# Substitutions in a minibinder against an SCP2 sterol-binding domain

A surface that combines exposed methionines, an open strand edge and scattered charges poses a mixed chemical problem. A binder must cover nonpolar side chains and satisfy backbone hydrogen bonds without stranding polar groups away from water. Here that surface belongs to an SCP2 sterol-binding domain-containing protein from Chloroflexota, and the binder has 76 residues. All structures and effects described are computed, and none comes from experiment.

Target sequence: MSELVEIFEKIVGRFDASKMAGLNATVQFDLGTGNQHHLIIANGTMKHGQGMAEKADATLTMASEDFVALTKGQLNPMNAFMSGKIKVAGDMGLVMKLQSLLTG

Starting binder sequence: SEERIVFEGRYLVIPTREGPVKIDLKKLAREAEPPEEFARILLEMTADYIKRQNPPGFDIEEFAEGMRKLYRFLRQ

Predicted structure:
């Protein structure tokens, strides 16, 4: 199991439906060539898929090593964002809502 | 086919009919107090985009809260 796949499965395991009730959304993660992943939130569940989702409400783009550092608490999210390590297209509010799961 | 709003570095890029508009969020944060005013200005700047694109799942309150959080970071 790749490090990225393991990270996304841990994020799914941390998902708490009670904190995100009624959320239906898809977030695309573009972490470099061959490192596309997505999270689908629907019906009180979160699922991980590899590759490009058919549609995404937001797309987070960053280098895979920076993403890994972010999830391990080795990179401050706002500093990474302001330094240009993180690009968000689409629903930024959705990405910010998921921030604690990504770092957590 | 459709361009989306983009946050990258200190900038927010908003698609408009006249082309993309690039907003320096750090500069705006120095000029707009309190956090609620910063969020209000950005909502106003994105209003036409939101109306034209009708993006699925866009939540005004989540966007505003995100912008208030960003303001506090930018003012450090």
């Amino acid at each position: 199991m790749s490090e990225l796949v393991e990270i996304f499965e841990k994020i799914v395991g941390r998902f708490d439906a009670s904190k995100m009730a009624g959320l239906n959304a898809t977030v695309q993660f573009d972490l470099g060539t061959g490192n596309q992943h997505h999270l689908i939130i629907a019906n009180g569940t979160m699922k991980h898929g590899q590759g490009m989702a058919e549609k995404a409400d937001a797309t987070l783009t960053m280098a895979s090593e920076d993403f890994v550092a972010l999830t391990k608490g080795q990179l401050n999210p706002m500093n990474a964002f302001m330094s240009g390590k993180i690009k968000v297209a689409g629903d930024m509010g959705l990405v910010m809502k998921l921030q604690s799961l990504l770092t957590g | 086919s459709e361009e989306r709003i983009v946050f990258e570095g200190r900038y927010l890029v908003i698609p408009t009919r006249e082309g993309p508009v690039k907003i320096d969020l750090k500069k705006l944060a120095r000029e707009a107090e309190p956090p609620e005013e910063f969020a209000r200005i950005l909502l106003e700047m994105t209003a036409d985009y939101i109306k034209r694109q009708n993006p699925p799942g866009f939540d005004i309150e989540e966007f505003a809260e995100g912008m208030r959080k960003l303001y506090r970071f930018l003012r450090q």

In the starting design, binder residues 4 to 8 run along target residues Lys87 to Gly90, with backbone hydrogen bonds from Ile5 to target Gly90 and from Phe7 to target Val88. The binder's third helix sets Leu70, Phe73 and Leu74 against target Met82, while its Glu62 forms a salt bridge with target Lys97. Each round alters the parent, the best binder so far, and is compared with it.

## Round 1: valine 6 to serine and glutamate 8 to lysine

Changing valine 6 to serine and glutamate 8 to lysine is predicted to destabilize the complex. Both lie in the binder's first strand, against target Lys87, and Val6 also meets target Ala89. The variant cannot be placed reliably. Serine offers less nonpolar surface and lysine may repel target Lys87, but their effects cannot be separated. The parent stays.

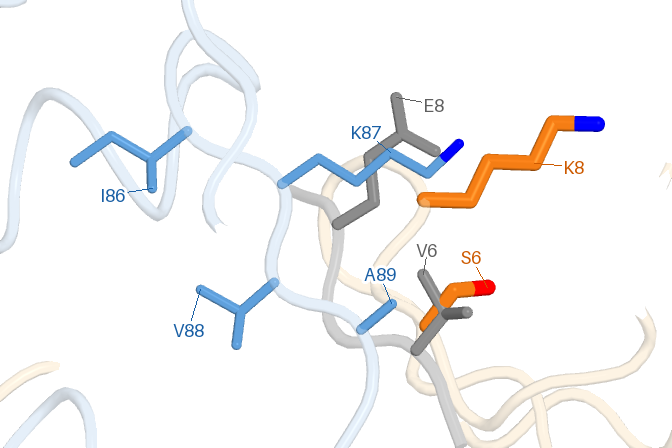
Valine 6 to serine and glutamate 8 to lysine, overlaid on the parent's pose near target Lys87 and Ala89, with old side chains gray, new ones orange and target residues blue. Only one of the repeated predictions is pictured each time, with dashes for its possible hydrogen bonds; the text counts only contacts that most of the models share.

## Round 2: glutamate 8 to aspartate

Glutamate 8 to aspartate is predicted to be harmful and is set aside. The charge is conserved, but the binding geometry becomes uncertain. The shorter side chain may lie less well along target Lys87, and aspartate generally favors strands less.

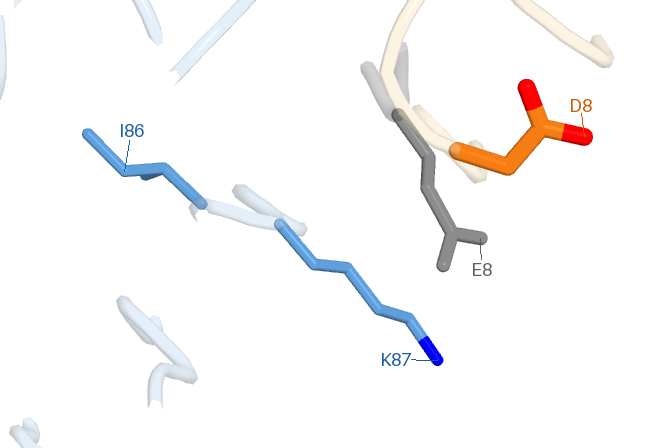
Glutamate 8 to aspartate, overlaid on the parent's pose beside target Ile86 and Lys87.

## Round 3: glycine 57 to asparagine

The loop substitution glycine 57 to asparagine is predicted to stabilize the complex greatly. Glycine only grazes target Asp91, whereas asparagine rests against target Leu23 and hydrogen-bonds to the backbone of target Asn24. A small neutral amide seems well suited to anchoring one loop to another. This variant becomes the parent.

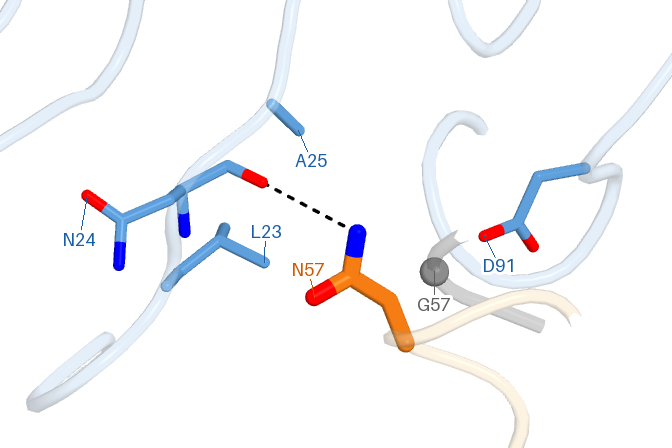
Glycine 57 to asparagine, with target Leu23, Asn24 and Asp91.

## Round 4: arginine 4 to tryptophan

Arginine 4 to tryptophan, in the loop before the first strand, is predicted to be helpful and is carried forward. Arginine's hydrogen bonds to target Thr59 and the Ala56 backbone disappear, but the indole covers target Ala56, Asp57 and Ala58 as well as Ala89 and Gly90.

Other contacts shift too. Binder Ile5 and Thr46 reach target Met92, and Ile5 also meets target Val95, while binder Phe7 leaves Met92 and Asn57 loses its hydrogen bond. The added nonpolar contact presumably outweighs these losses.

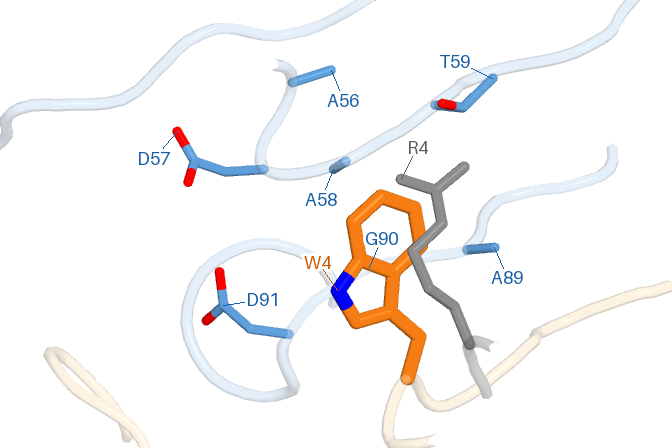
Arginine 4 to tryptophan, with target Ala56 to Thr59, Ala89 and Gly90.

## Round 5: glutamate 8 to tryptophan and leucine 43 to alanine

Together, glutamate 8 to tryptophan and leucine 43 to alanine are predicted to be very harmful, and neither is retained. No dependable arrangement of the complex emerges. Glu8 lies against target Lys87 in the parent, while Leu43, in the second helix, has no consistent target contact. Truncating it might weaken the binder's own core, although this pair cannot show which substitution is responsible.

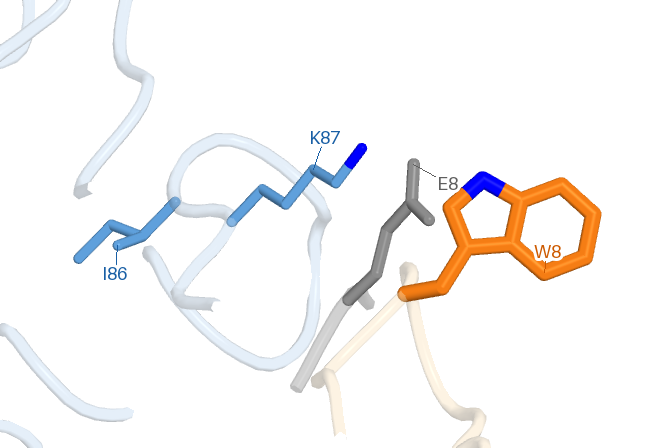
Glutamate 8 to tryptophan, overlaid on the parent's pose beside target Ile86 and Lys87.

## Round 6: tryptophan 4 to arginine and glutamate 62 to isoleucine

Combining tryptophan 4 to arginine with glutamate 62 to isoleucine is predicted to stabilize the complex, giving a new parent. Arg4 recovers its hydrogen bonds, binder Phe7 returns to target Met92, and binder Ile5 moves back against target Gly90. Ile62 trades the salt bridge for nonpolar contact with target Gly93 and Lys97.

This design differs from that of round 3 only at position 62, so isoleucine accounts for the gain between those two. An exposed salt bridge is probably worth less here than covering the target helix.

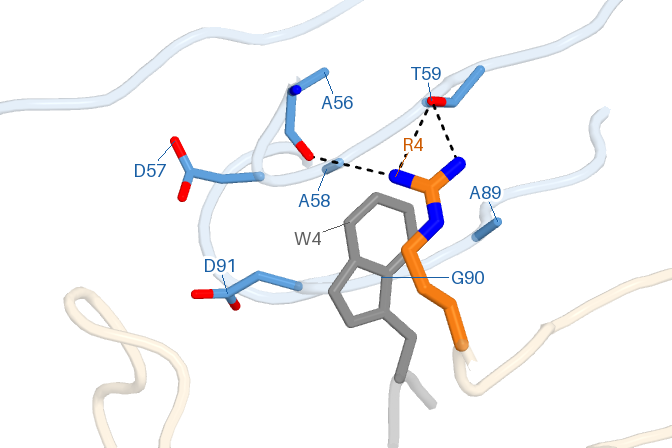
Tryptophan 4 to arginine, with target Ala56, Thr59, Ala89 and Gly90.

## Round 7: valine 6 to phenylalanine

Valine 6 to phenylalanine is predicted to be harmless, with no clear benefit. The ring meets the same target residues as valine, Lys87 and Ala89, so its extra bulk apparently finds nothing useful to cover. The parent keeps valine.

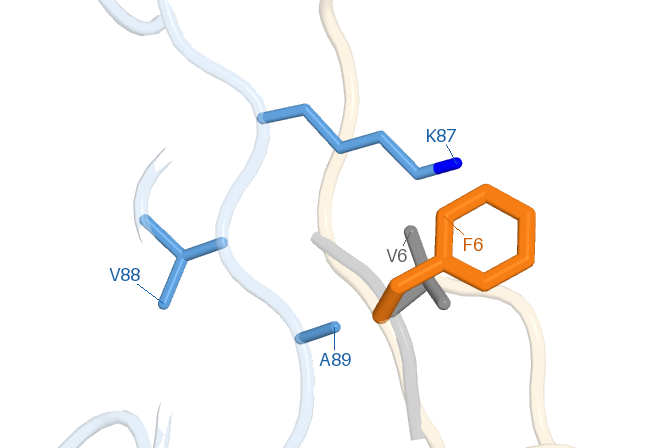
Valine 6 to phenylalanine, with target Lys87, Val88 and Ala89.

## Round 8: glutamate 8 to tryptophan and leucine 70 to isoleucine

Glutamate 8 to tryptophan, paired with leucine 70 to isoleucine, is predicted to be helpful, and both substitutions are kept. Trp8 maintains contact with target Lys87, extends to target Gly84 and hydrogen-bonds to its backbone. Ile70 adds target Phe81 to leucine's contact with Met82.

Either change could supply the gain. Since tryptophan is accommodated here, suspicion in round 5 falls on the loss of Leu43, although the parents differ.

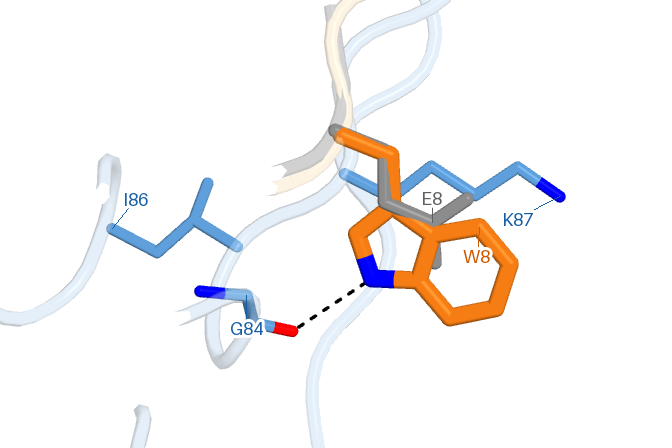
Glutamate 8 to tryptophan, with target Gly84, Ile86 and Lys87.

## Round 9: arginine 10 to phenylalanine

Replacing arginine 10 with phenylalanine is predicted to destabilize the complex severely, so arginine remains. This loop residue only brushes target Met82 in the parent. Phenylalanine settles against that methionine, but binder Ile62 loses a contact the parent makes with target Met96. The binder may shift, though the contacts hardly explain so large a penalty.

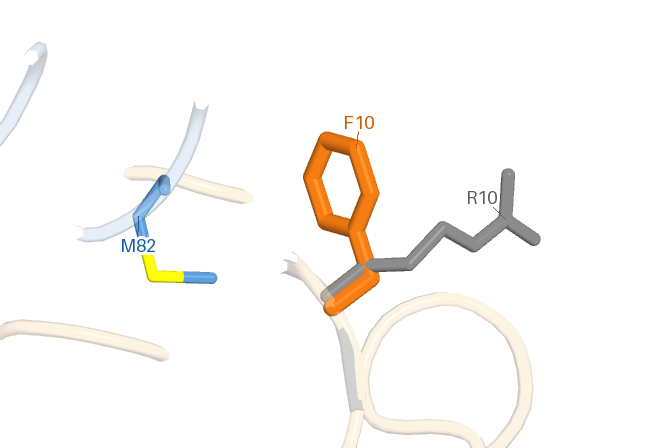
Arginine 10 to phenylalanine, with target Met82.

## Round 10: phenylalanine 58 to alanine

For phenylalanine 58 to alanine, the predicted effect is very harmful, and the parent is retained. Both side chains make only marginal contact with target Asp91, and binder Ile70 even gains target Met78. The interface does not account for the result. The ring may instead support the binder loop that carries Asn57.

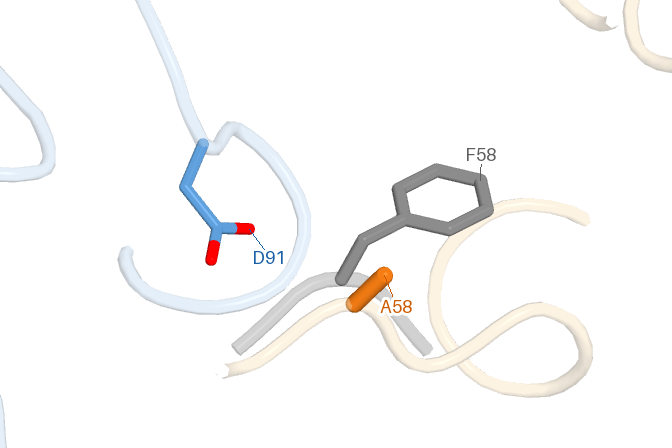
Phenylalanine 58 to alanine, with target Asp91.

## Round 11: glutamate 65 to glutamine

Glutamate 65 to glutamine, in the third helix, is predicted to leave stability essentially unchanged and is not adopted. Either residue scarcely reaches target Met96, which suggests that the negative charge contributes little at this peripheral position.

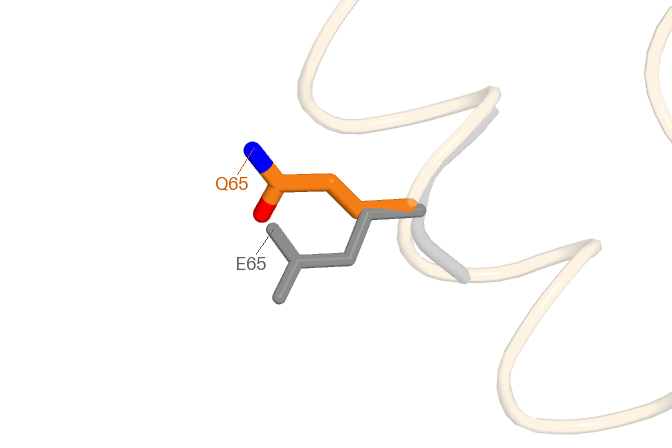
Glutamate 65 to glutamine, with no target residue near enough to be drawn.

## Round 12: proline 34 to leucine and asparagine 57 to aspartate

The combination of proline 34 to leucine and asparagine 57 to aspartate is predicted to be strongly destabilizing and is discarded. The variant has no trustworthy placement. In the parent, Asn57 meets target Leu23 and again bonds to the Asn24 backbone. Aspartate lacks the amide's hydrogen-bond donor and would bring negative charge near target Asp57 and Asp91. Pro34 has no stable target contact but may shape its own loop, so either substitution could be responsible.

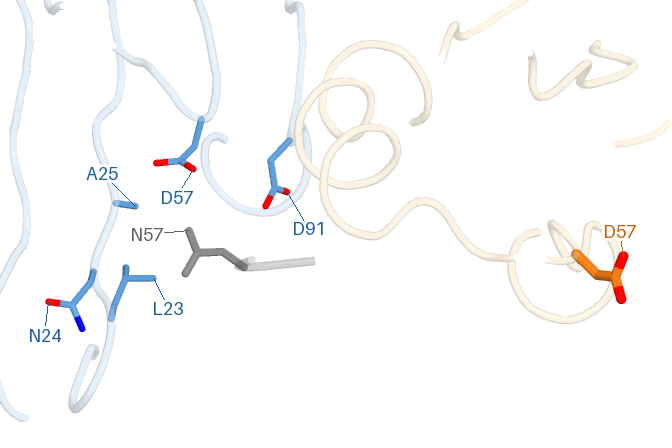
Asparagine 57 to aspartate, overlaid on the parent's pose near target Leu23, Asn24, Asp57 and Asp91.

## Round 13: isoleucine 5 to valine

Shortening isoleucine 5 to valine is predicted to be harmful, leaving the parent in place. The backbone hydrogen bond to target Gly90 survives, but the packing against that residue does not. Binder Ile62 also loses target Met96, while Ile70 gains target Met78. Isoleucine's extra carbon appears to help fill the space beside the glycine.

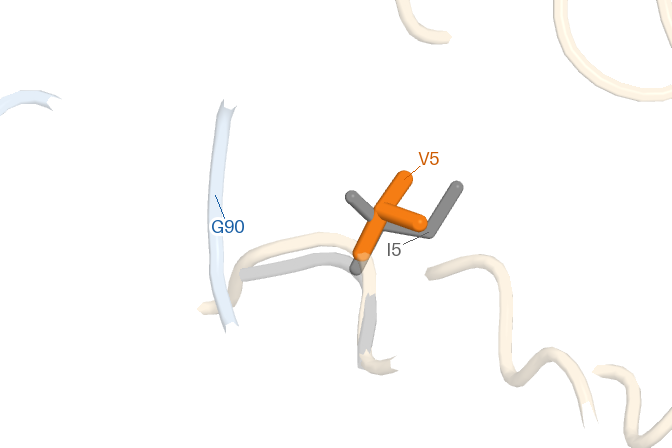
Isoleucine 5 to valine, with target Gly90.

## Round 14: arginine 4 to tyrosine and valine 6 to tryptophan

Introducing arginine 4 to tyrosine with valine 6 to tryptophan is predicted to destabilize the complex greatly, and the pair is dropped. How this variant would sit is unclear. It removes the arginine that bonds to target Ala56 and Thr59 and adds bulk over target Lys87 and Ala89. Each position has accepted an aromatic residue separately, so the difficulty may lie in these particular rings or in crowding between them.

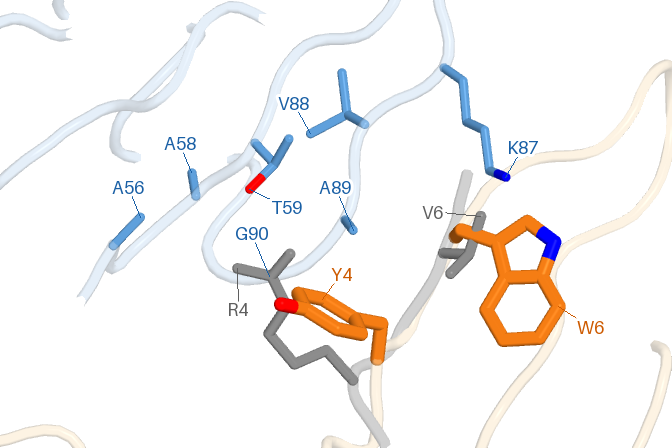
Arginine 4 to tyrosine and valine 6 to tryptophan, overlaid on the parent's pose near target Ala56, Thr59, Lys87 and Ala89.

## Round 15: tryptophan 8 to tyrosine and asparagine 57 to glycine

Tryptophan 8 to tyrosine with asparagine 57 to glycine is predicted to do substantial harm, and the parent stands. Tyr8 still lies against target Gly84 and Lys87 but lacks the hydrogen bond. Gly57 abandons target Leu23 and Asn24, bonding through its backbone to target Asp91 and Lys97 instead.

Binder Pro56 and Ile70 gain target Asp57 and Met78, respectively, while Arg4 loses its bond to target Ala56 and Ile70 leaves target Phe81. Round 3 suggests that removing asparagine explains much of the penalty, but tyrosine's share is unknown.

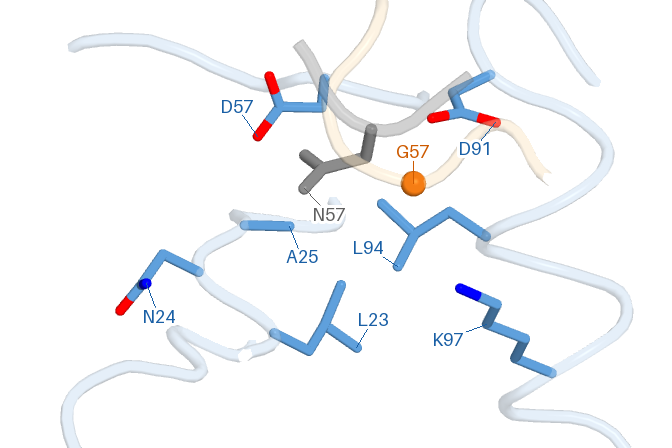
Asparagine 57 to glycine, with target Leu23, Asn24, Asp91 and Lys97.

## Round 16: isoleucine 5 to glutamate and glutamate 65 to lysine

Changing isoleucine 5 to glutamate and glutamate 65 to lysine is predicted to be very harmful, and neither is carried forward. The bound orientation is left in doubt. Glutamate would put a charge where isoleucine fits against target Gly90. That seems the likelier cause, since position 65 is only fringing target Met96 and tolerates glutamine, but lysine is not tested alone.

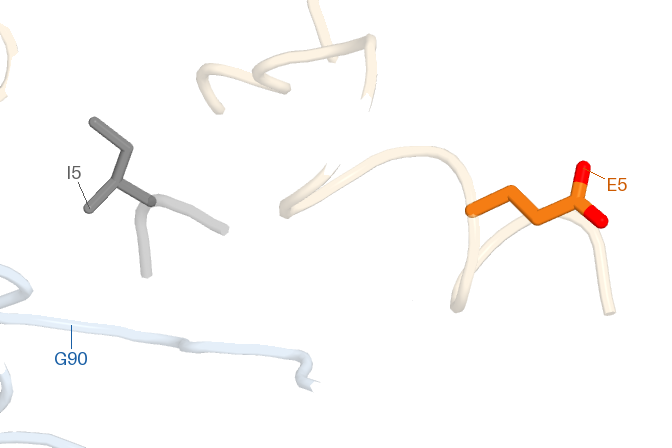
Isoleucine 5 to glutamate, overlaid on the parent's pose beside target Gly90.

## The resulting design

The best design is that of round 8, which differs from the start by Trp8, Asn57, Ile62 and Ile70. Its interface is modelled with confidence, and its complex is predicted to be far more stable than the starting one.

Final binder sequence: SEERIVFWGRYLVIPTREGPVKIDLKKLAREAEPPEEFARILLEMTADYIKRQNPPNFDIEIFAEGMRKIYRFLRQ

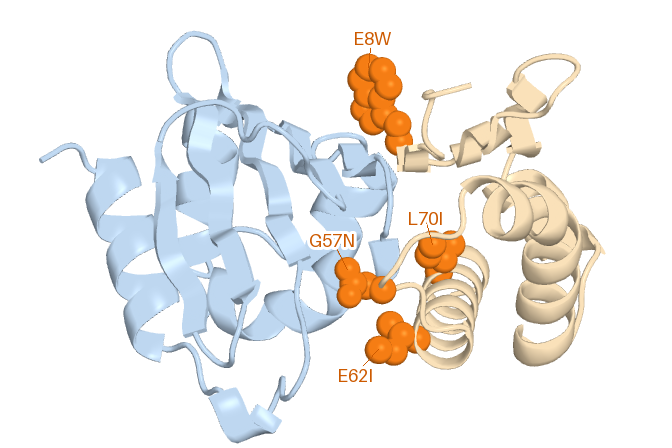
The whole final complex, with the target pale blue, the binder pale orange and the side chains that differ from the start as orange spheres.

## What the target asks of a binder

The predictions favor a binder that pairs its backbone with target Val88 and Gly90 and covers the neighboring helices with nonpolar side chains. Along the paired segment, binder position 5 prefers isoleucine to valine, valine suffices at 6, and Phe7 meets target Phe81 and Met92. Position 4 accepts hydrogen-bonding arginine or a broad tryptophan. Binder Ile70, Phe73 and Leu74 surround target Met82, and Trp8 reaches target Gly84, although Trp8 and Ile70 are supported only as a pair.

The clearest predicted gains come from a neutral amide at binder position 57, beside target Leu23 and Asn24, and from isoleucine at 62, over target Gly93, Met96 and Lys97. The predictions argue against aspartate at binder position 8, phenylalanine at 10 and alanine at 58. Less certainly, they discourage negative charge at 5 or 57, combining Tyr4 with Trp6, and disturbing Pro34 or Leu43, which may matter to the binder's fold despite making no consistent contact with the target.